Substitutions in a nanobody directed at a fimbrin domain

The target was the calponin-homology domain of Dictyostelium discoideum fimbrin: PIADADIVNWTNSKLSAAGKKQISGFKDSTISTGIPILDVIEAVRPGSVDPALVATSGSAEDNLLNAKLAVSTARKVGAVVFALPEDIVEVKPKMVLTLFASLWQVEM

The starting nanobody, numbered sequentially like the target, was: QWQLVESGGGLVQAGGSLRLSCTASGFTLSNADLGWYRQTAGNEREWVAFIILVIGSIYADSVKGRFTISRDNAKNTVYLQMNSLKPEDTAVYYCAAALVRGGEGYIYWGQGTPVTVSS

Predicted structure:
């Protein structure tokens, strides 16, 4: 089994390498925007995320759209995704953890 | 055709126990991440318990210590043992399996099995 801390460290290595802000962990409120997940997907598979589709207003409506995009895009690049878009927006830590773990598996 | 079929739901008194089962046909659960969501009327589905291959078993805080998820690969079945049931556990419980097919991730849902916990 992969430890939670290793998943956080891997996630942040992808974000840092892409010049993006790191997360403090799976309870980080910025996750509700869907953007950290989209950034990791793009880092794992360059060209997979169309930036024109990413909403930046921070509204609940736009955050949910980003979360839906994150789930669909993660699956398209080969991740096994249980997390619902609502789990992302509400920042349910264990569901967020599973999503980042599944993205790491795409690289393995 | 790939299917998940839940069973074991029903009516139970508070403090009682139920065991839900979910059997897959058309594919093998051993390489899948597995789990349970539940949904109450008028609300979104909420996750309950999952077996994630690289992480192990995870539980929502509201059920931790009361519910146990397990799998039996020989029977191609995932179970949810629900103990110390509360009226708040009343919901339709959905089995889910997620796996990679053709380089893409897929999620499959069962039809749901209703659970009612009476006070």
């Amino acid at each position: 089994p992969i430890a939670d801390a290793d998943i956080v460290n891997w996630t942040n290595s992808k974000l840092s390498a892409a010049g993006k802000k790191q997360i403090s962990g799976f309870k980080d409120s910025t996750i509700s925007t869907g953007i950290p997940i989209l950034d990791v997907i793009e880092a794992v598979r360059p060209g997979s995320v169309d930036p024109a589709l990413v909403a930046t207003s921070g509204s609940a409506e736009d955050n949910l759209l980003n979360a839906k995009l994150a789930v669909s895009t993660a699956r398209k690049v080969g991740a096994v995704v249980f997390a619902l878009p609502e789990d992302i927006v509400e920042v349910k830590p264990k569901m967020v953890l599973t999503l980042f773990a599944s993205l790491w598996q795409v690289e393995m | 055709q790939w299917q998940l079929v839940e069973s074991g739901g029903g009516l139970v008194q508070a403090g009682g126990s139920l065991r839900l089962s979910c059997t897959a046909s058309g594919f093998t659960l051993s390489n899948a991440d597995l789990g349970w969501y539940r949904q109450t009327a008028g609300n979104e589905r909420e996750w309950v318990a999952f077996i994630i291959l690289v992480i192990g078993s995870i539980y929502a805080d509201s059920v931790k210590g009361r519910f146990t998820i397990s799998r039996d690969n020989a029977k191609n079945t995932v179970y949810l043992q629900m103990n110390s049931l509360k009226p708040e556990d009343t919901a339709v419980y959905y089995c889910a399996a997620a796996l990679v097919r053709g380089g893409e991730g897929y999620i499959y849902w069962g039809q749901g099995t209703p659970v009612t916990v009476s006070s």

All structures and binding outcomes described here were predicted by computation, not measured in an assay.

1. The first mutant carried Gly103Ser + Gly105Leu in the binder's CDR3 loop, where the glycines had made backbone hydrogen bonds to target Gly78 and Arg75, respectively. When the pair was introduced, predicted binding was greatly weakened. Leu105 touched target Val80, but both bonds vanished, as did the contact of binder Glu104 with target Lys76. Added bulk probably displaced the loop, and the starting design remained the current lead.

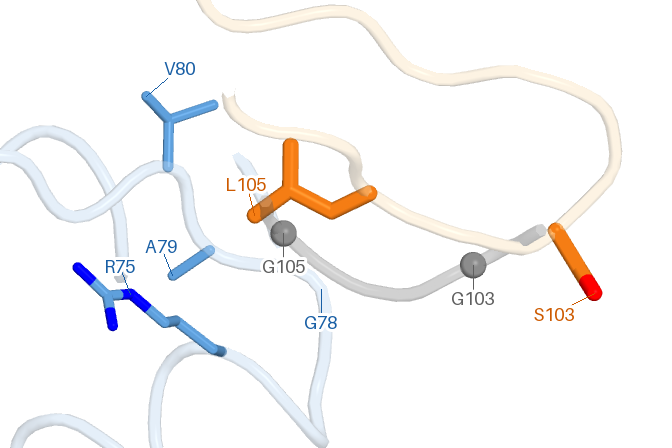
Gly103Ser + Gly105Leu near target Arg75, Gly78 and Val80, with old side chains gray, new ones orange and target residues blue. Each close-up shows one of several predicted models, with close polar atoms joined by dashes; the description keeps to bonds found in a majority of the models.

2. Gly35Asp replaced a CDR1 glycine that had only grazed target Phe82. In the model, it appeared to leave the nanobody much worse at binding. Asp35 pressed against Phe82, and the cost of burying a charge beside that nonpolar ring probably outweighed new bonds elsewhere to target Lys94.

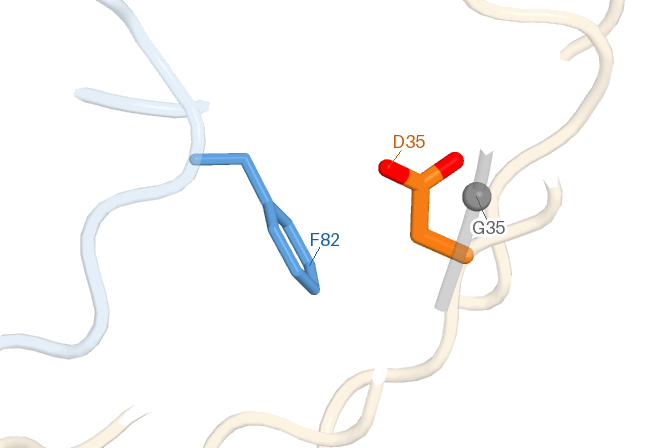
Gly35Asp beside target Phe82.

3. Phe50Met + Gly105His changed a CDR2 ring resting on target Phe82 and Met95, along with the glycine bonded to target Arg75. According to the model, the pair likely diminished binding severely. No reliable complex emerged, so contacts could not show whether the lost ring or the larger residue at 105 was responsible.

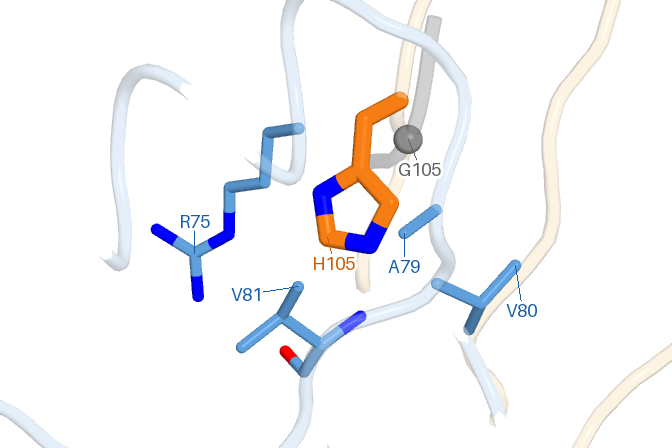
Gly105His near target Arg75, Ala79, Val80 and Val81.

4. Ile58Asn + Gly105Ile altered the same glycine and a CDR2 isoleucine that lay against target Lys94. With these substitutions, the predicted association seemed to deteriorate sharply. The binder could not be placed with confidence. A branched side chain may have crowded position 105, although the polar residue at 58 could also have contributed.

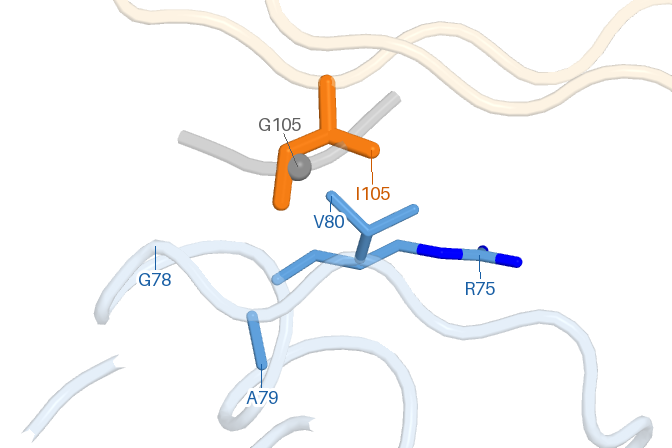
Gly105Ile near target Arg75, Gly78, Ala79 and Val80.

5. Leu99Arg changed a CDR3 residue that just brushed target Val80. The computed outcome was essentially no change, and the substitution was not kept. Arg99 was equally peripheral, which probably explained why its charge was tolerated, although binder Asp33 lost contact with Val80.

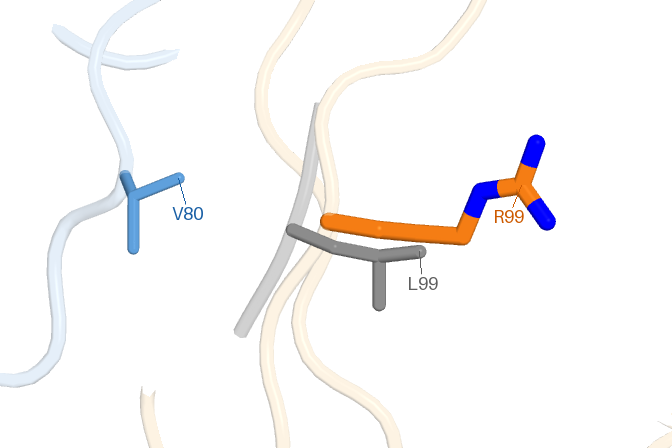
Leu99Arg beside target Val80.

6. Ala98Ile enlarged a CDR3 side chain nestled against target Val80 and Phe82. When it was introduced into the current lead, predicted binding was much weakened. Ile98 kept both neighbours and also reached target Val81. The extra contact may have reflected crowding in a space suited to a methyl group.

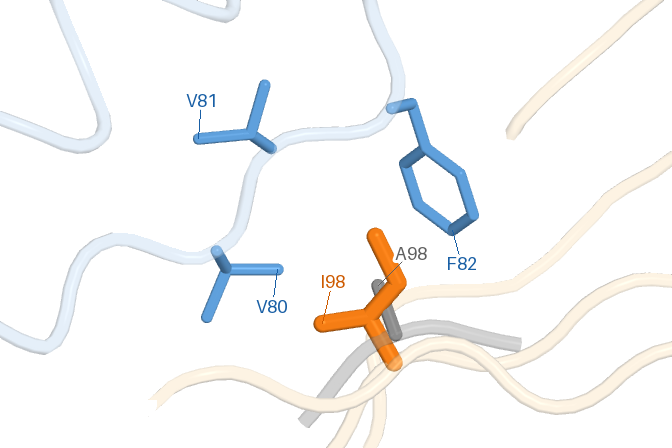
Ala98Ile with target Val80, Val81 and Phe82.

7. Ile55Trp + Ile107Tyr replaced a CDR2 residue lying on the target helix at Leu97, Thr98 and Ala101, and a CDR3 residue touching target Phe82. In the model, the pair appeared to leave the nanobody far poorer at binding. No dependable binding geometry was found; either aromatic side chain may have been too large for its site.

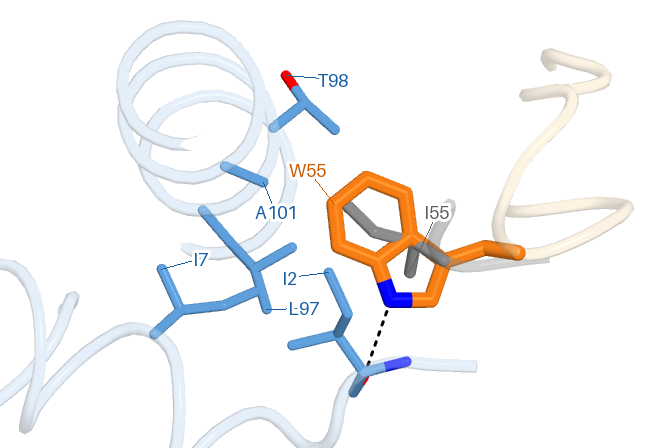
Ile55Trp among target Ile2, Ile7, Leu97, Thr98 and Ala101.

8. Asp33Tyr changed a CDR1 residue that contacted target Val80 and Phe82. By the model's account, it likely diminished binding greatly. Tyr33 retained those contacts and hydrogen-bonded to target Gln105, while binder Ile58 parted from target Lys94. Accommodating the ring may have shifted the binder unfavorably.

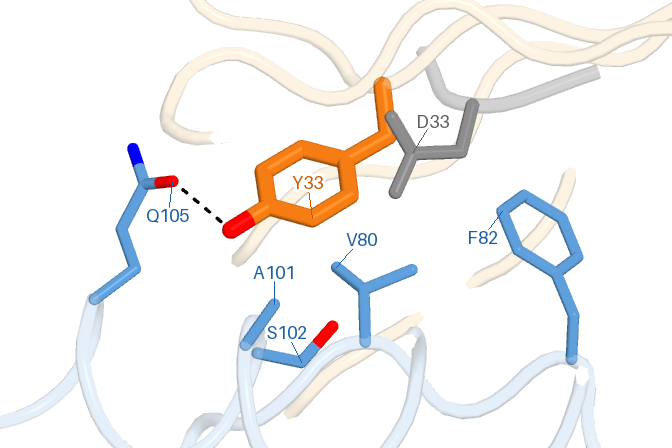
Asp33Tyr with target Val80, Phe82 and Gln105.

9. Val54Ile + Gly105Ser altered the glycine bonded to target Arg75 and a CDR2 valine that touched target Ile2 and Gln105 and bonded to the Ile2 backbone. With this pair, the predicted association seemed to improve, and the mutant became the current lead. The backbone bonds survived. Ile54 also reached target Ala101, while Ser105 met target Val80 and hydrogen-bonded to the backbone of target Ala79. Either small addition could have helped by filling space without disturbing the main chain.

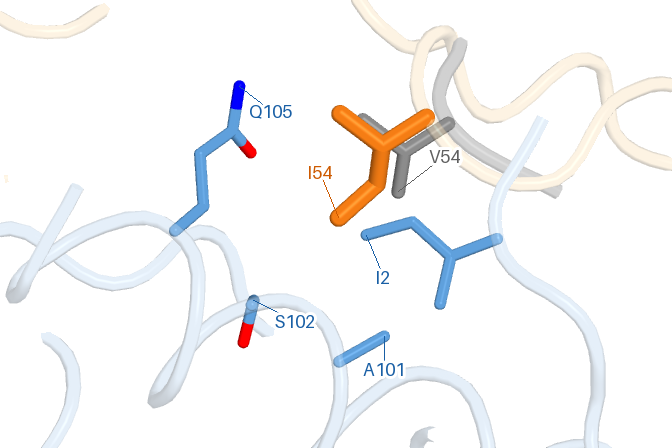
Val54Ile with target Ile2, Ala101 and Gln105.

10. Gly56His added a side chain at a CDR2 position with no consistent target contact. The computed outcome was a steep decline in binding. The modelled complex was too uncertain for contacts to explain the loss.

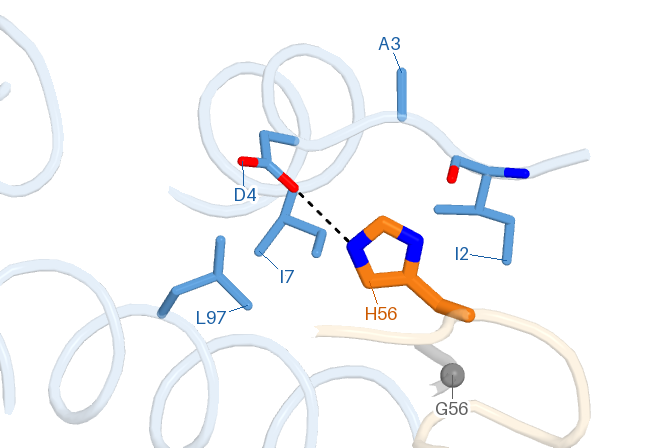
Gly56His near target Ile2, Asp4, Ile7 and Leu97.

11. Ile52Phe replaced a CDR2 residue that leaned on target Phe82. When it was introduced, predicted binding was greatly improved, making this mutant the current lead. Phe52 spanned target Phe82 and Thr98, suggesting that a broad, flat ring fitted this surface better. Elsewhere, binder Tyr37 moved from target Leu84 to Phe82, binder Ile54 reached target Met108, and the backbone of binder Tyr59 bonded to target Lys94. Binder Asp33 and Ala96 lost contact with Phe82.

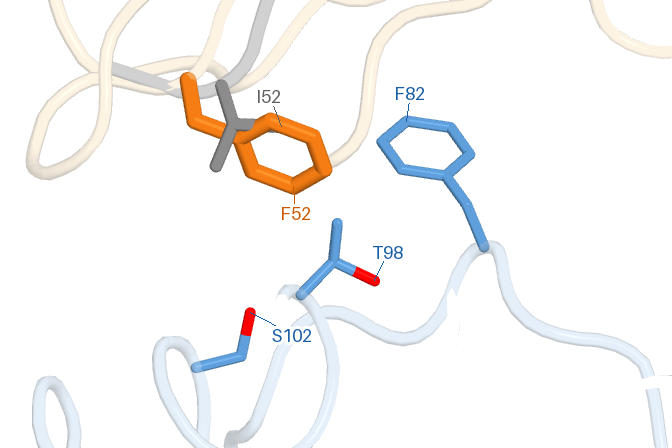
Ile52Phe with target Phe82, Thr98 and Ser102.

12. Phe50Val + Ile54Ala shortened two CDR2 residues, the first touching target Phe82 and Met95, the second target Ile2, Ala101, Gln105 and Met108. In the model, the pair appeared to leave binding far weaker. No trustworthy arrangement of the complex resulted, but loss of nonpolar surface at either site was a plausible cause.

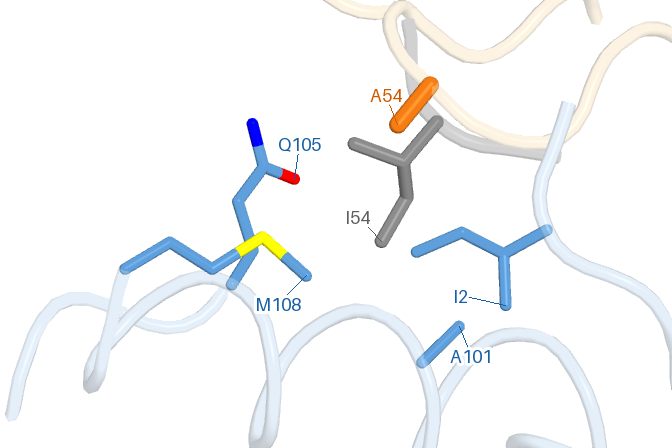
Ile54Ala, laid onto the earlier design's pose, with target Ile2, Ala101, Gln105 and Met108.

13. Gly56His + Ser105Gly changed a glycine that now skimmed target Pro1 and the serine that engaged target Arg75, Ala79 and Val80. According to the model, the pair likely enhanced binding, and the mutant became the current lead. His56 hydrogen-bonded to target Asp4, while Gly105 kept only the backbone bond to Arg75. Binder Ile55 and Ile58 gained contacts with target Ile7 and Lys94, respectively. Because Gly56His had fared badly in mutant 10, its effect probably depended on Phe52, the restored Gly105, or both.

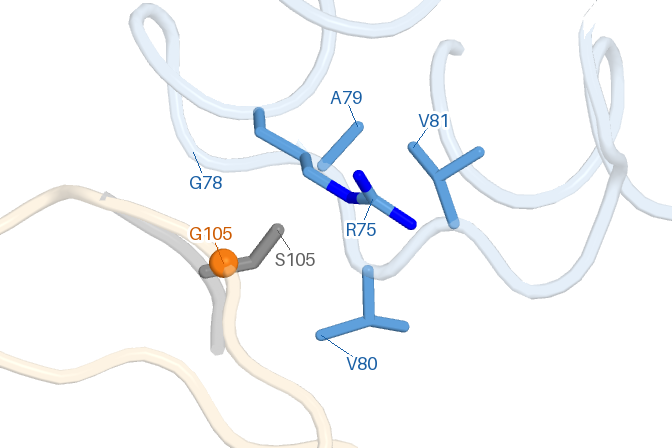
Ser105Gly with target Arg75, Ala79 and Val80.

14. Ile54Leu + Gly103Ser altered the isoleucine set among target Ile2, Ala101, Gln105 and Met108, and the glycine bonded to target Gly78. With these substitutions, the predicted association seemed to deteriorate. Both positions kept their backbone bonds, but Leu54 no longer reached Ala101. Leucine's different branching may have fitted less closely, though a cost from Ser103 could not be excluded.

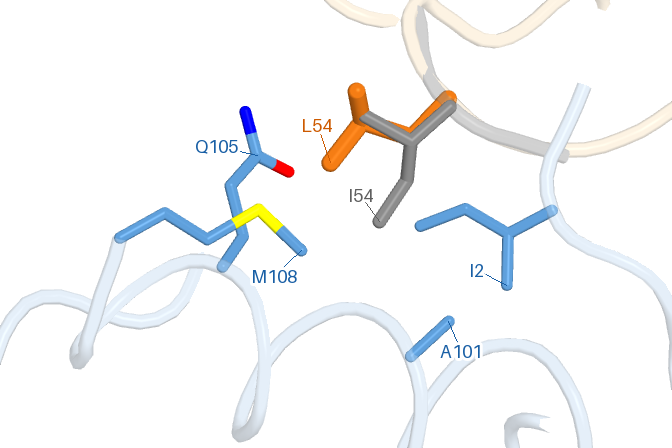
Ile54Leu with target Ile2, Ala101, Gln105 and Met108.

15. Leu53Asn + Ile55Leu changed a CDR2 leucine in marginal contact with target Gln105 and the isoleucine seated on target Ile7, Leu97, Thr98 and Ala101. The computed outcome was a large decline in binding. Asn53 stayed marginal, whereas Leu55 lost Ile7 and Ala101. This suggested that shape mattered at 55, although asparagine might also have unsettled the loop.

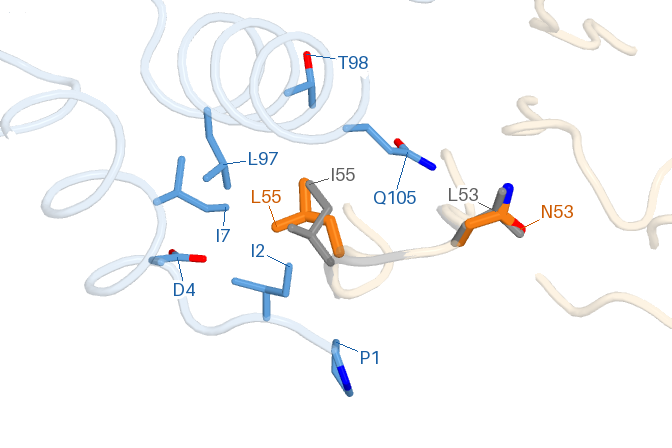
Leu53Asn + Ile55Leu near target Ile7, Leu97, Thr98 and Gln105.

16. Gly103Asp + Gly105Asp replaced the glycines paired with the backbones of target Gly78 and Arg75. When both were introduced into the current lead, predicted binding was severely weakened. Asp105 formed a salt bridge with Arg75, but the backbone bonds disappeared and binder Glu104 left target Lys76. The charge pair apparently could not compensate for losing the close main-chain fit.

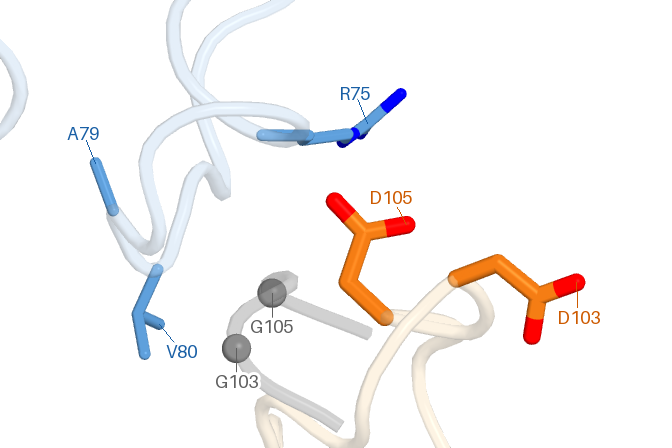
Gly103Asp + Gly105Asp near target Arg75, Ala79 and Val80.

17. Asp33Tyr was made in the current lead, where the aspartate touched only target Val80. In the model, it appeared to leave the nanobody much worse at binding. Tyr33 added contact with target Phe82 and again bonded to target Gln105. However, binder Ile55 lost target Ile7 and Thr98, and binder His56 lost its bond to target Asp4. As in mutant 8, the ring seemed to gain contacts at the expense of CDR2.

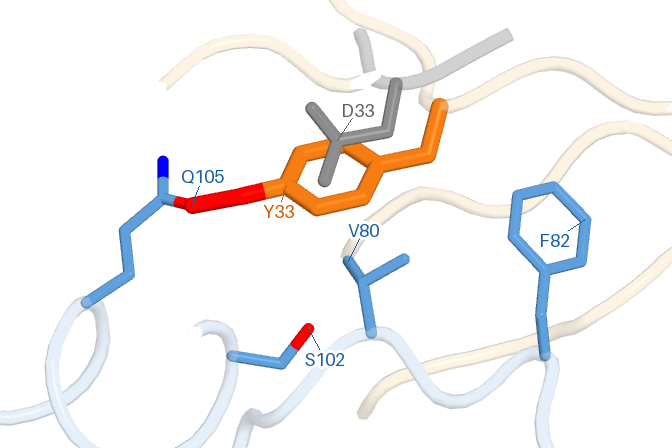
Asp33Tyr with target Val80, Phe82, Ser102 and Gln105.

18. Leu53Phe + Ile107Thr changed the leucine at the edge of target Gln105 and the isoleucine against target Phe82. By the model's account, the pair likely diminished binding greatly. Both new residues kept the same neighbours, so contacts did not explain the result. The smaller, polar threonine may have covered Phe82 less well, or Phe53 may have strained CDR2.

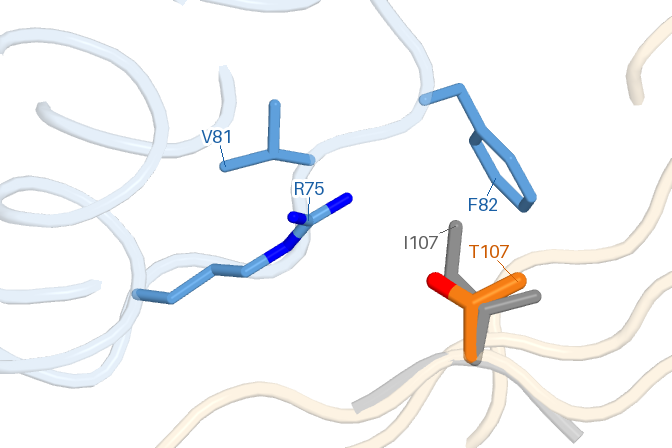
Ile107Thr with target Arg75, Val81 and Phe82.

The best design was mutant 13, predicted to bind far better than the starting nanobody through a confidently modelled interface. With glycine restored at 105, it carried Ile52Phe + Val54Ile + Gly56His: QWQLVESGGGLVQAGGSLRLSCTASGFTLSNADLGWYRQTAGNEREWVAFIFLIIHSIYADSVKGRFTISRDNAKNTVYLQMNSLKPEDTAVYYCAAALVRGGEGYIYWGQGTPVTVSS

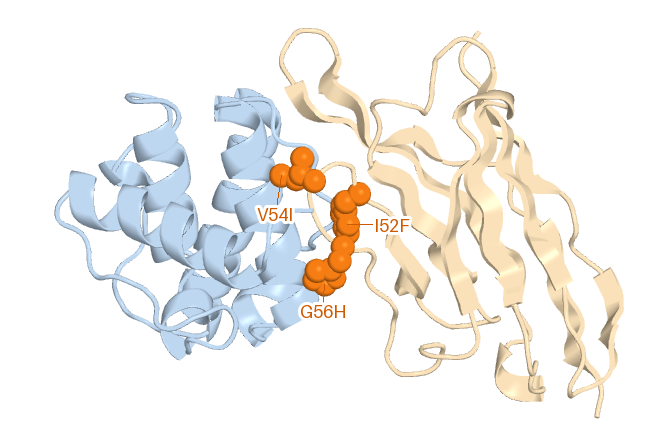
The final complex, with the target pale blue, the binder pale orange and side chains that differ from the start as orange spheres.

The predictions favored a binder that surrounded target Phe82 with closely fitted hydrophobic groups: aromatic Tyr37, Phe50 and Phe52, small Ala98 and aliphatic Ile107. Phe52 gave the only gain traceable to a single substitution. Isoleucines at binder positions 54 and 55 suited target Ile2, Ile7 and the helix around Ala101. Binder Trp47, Ile58, Tyr59 and Asp61 held target Lys94 through packing, hydrogen bonding and a salt bridge. Binder His56 could bond to target Asp4, but was favored only alongside Phe52 and Gly105. In CDR3, the predictions favored backbone pairing with target Gly78 and Arg75, with glycine at 103 and glycine or serine at 105.

They disfavored aspartate at binder position 35 and added bulk at 33 or 98. Paired substitutions also argued, less directly, against residues larger than serine at 105, loss of the ring at 50, and replacing the isoleucines at 54, 55 or 107. A new hydrogen bond or salt bridge was generally a poor exchange for existing packing or backbone bonds.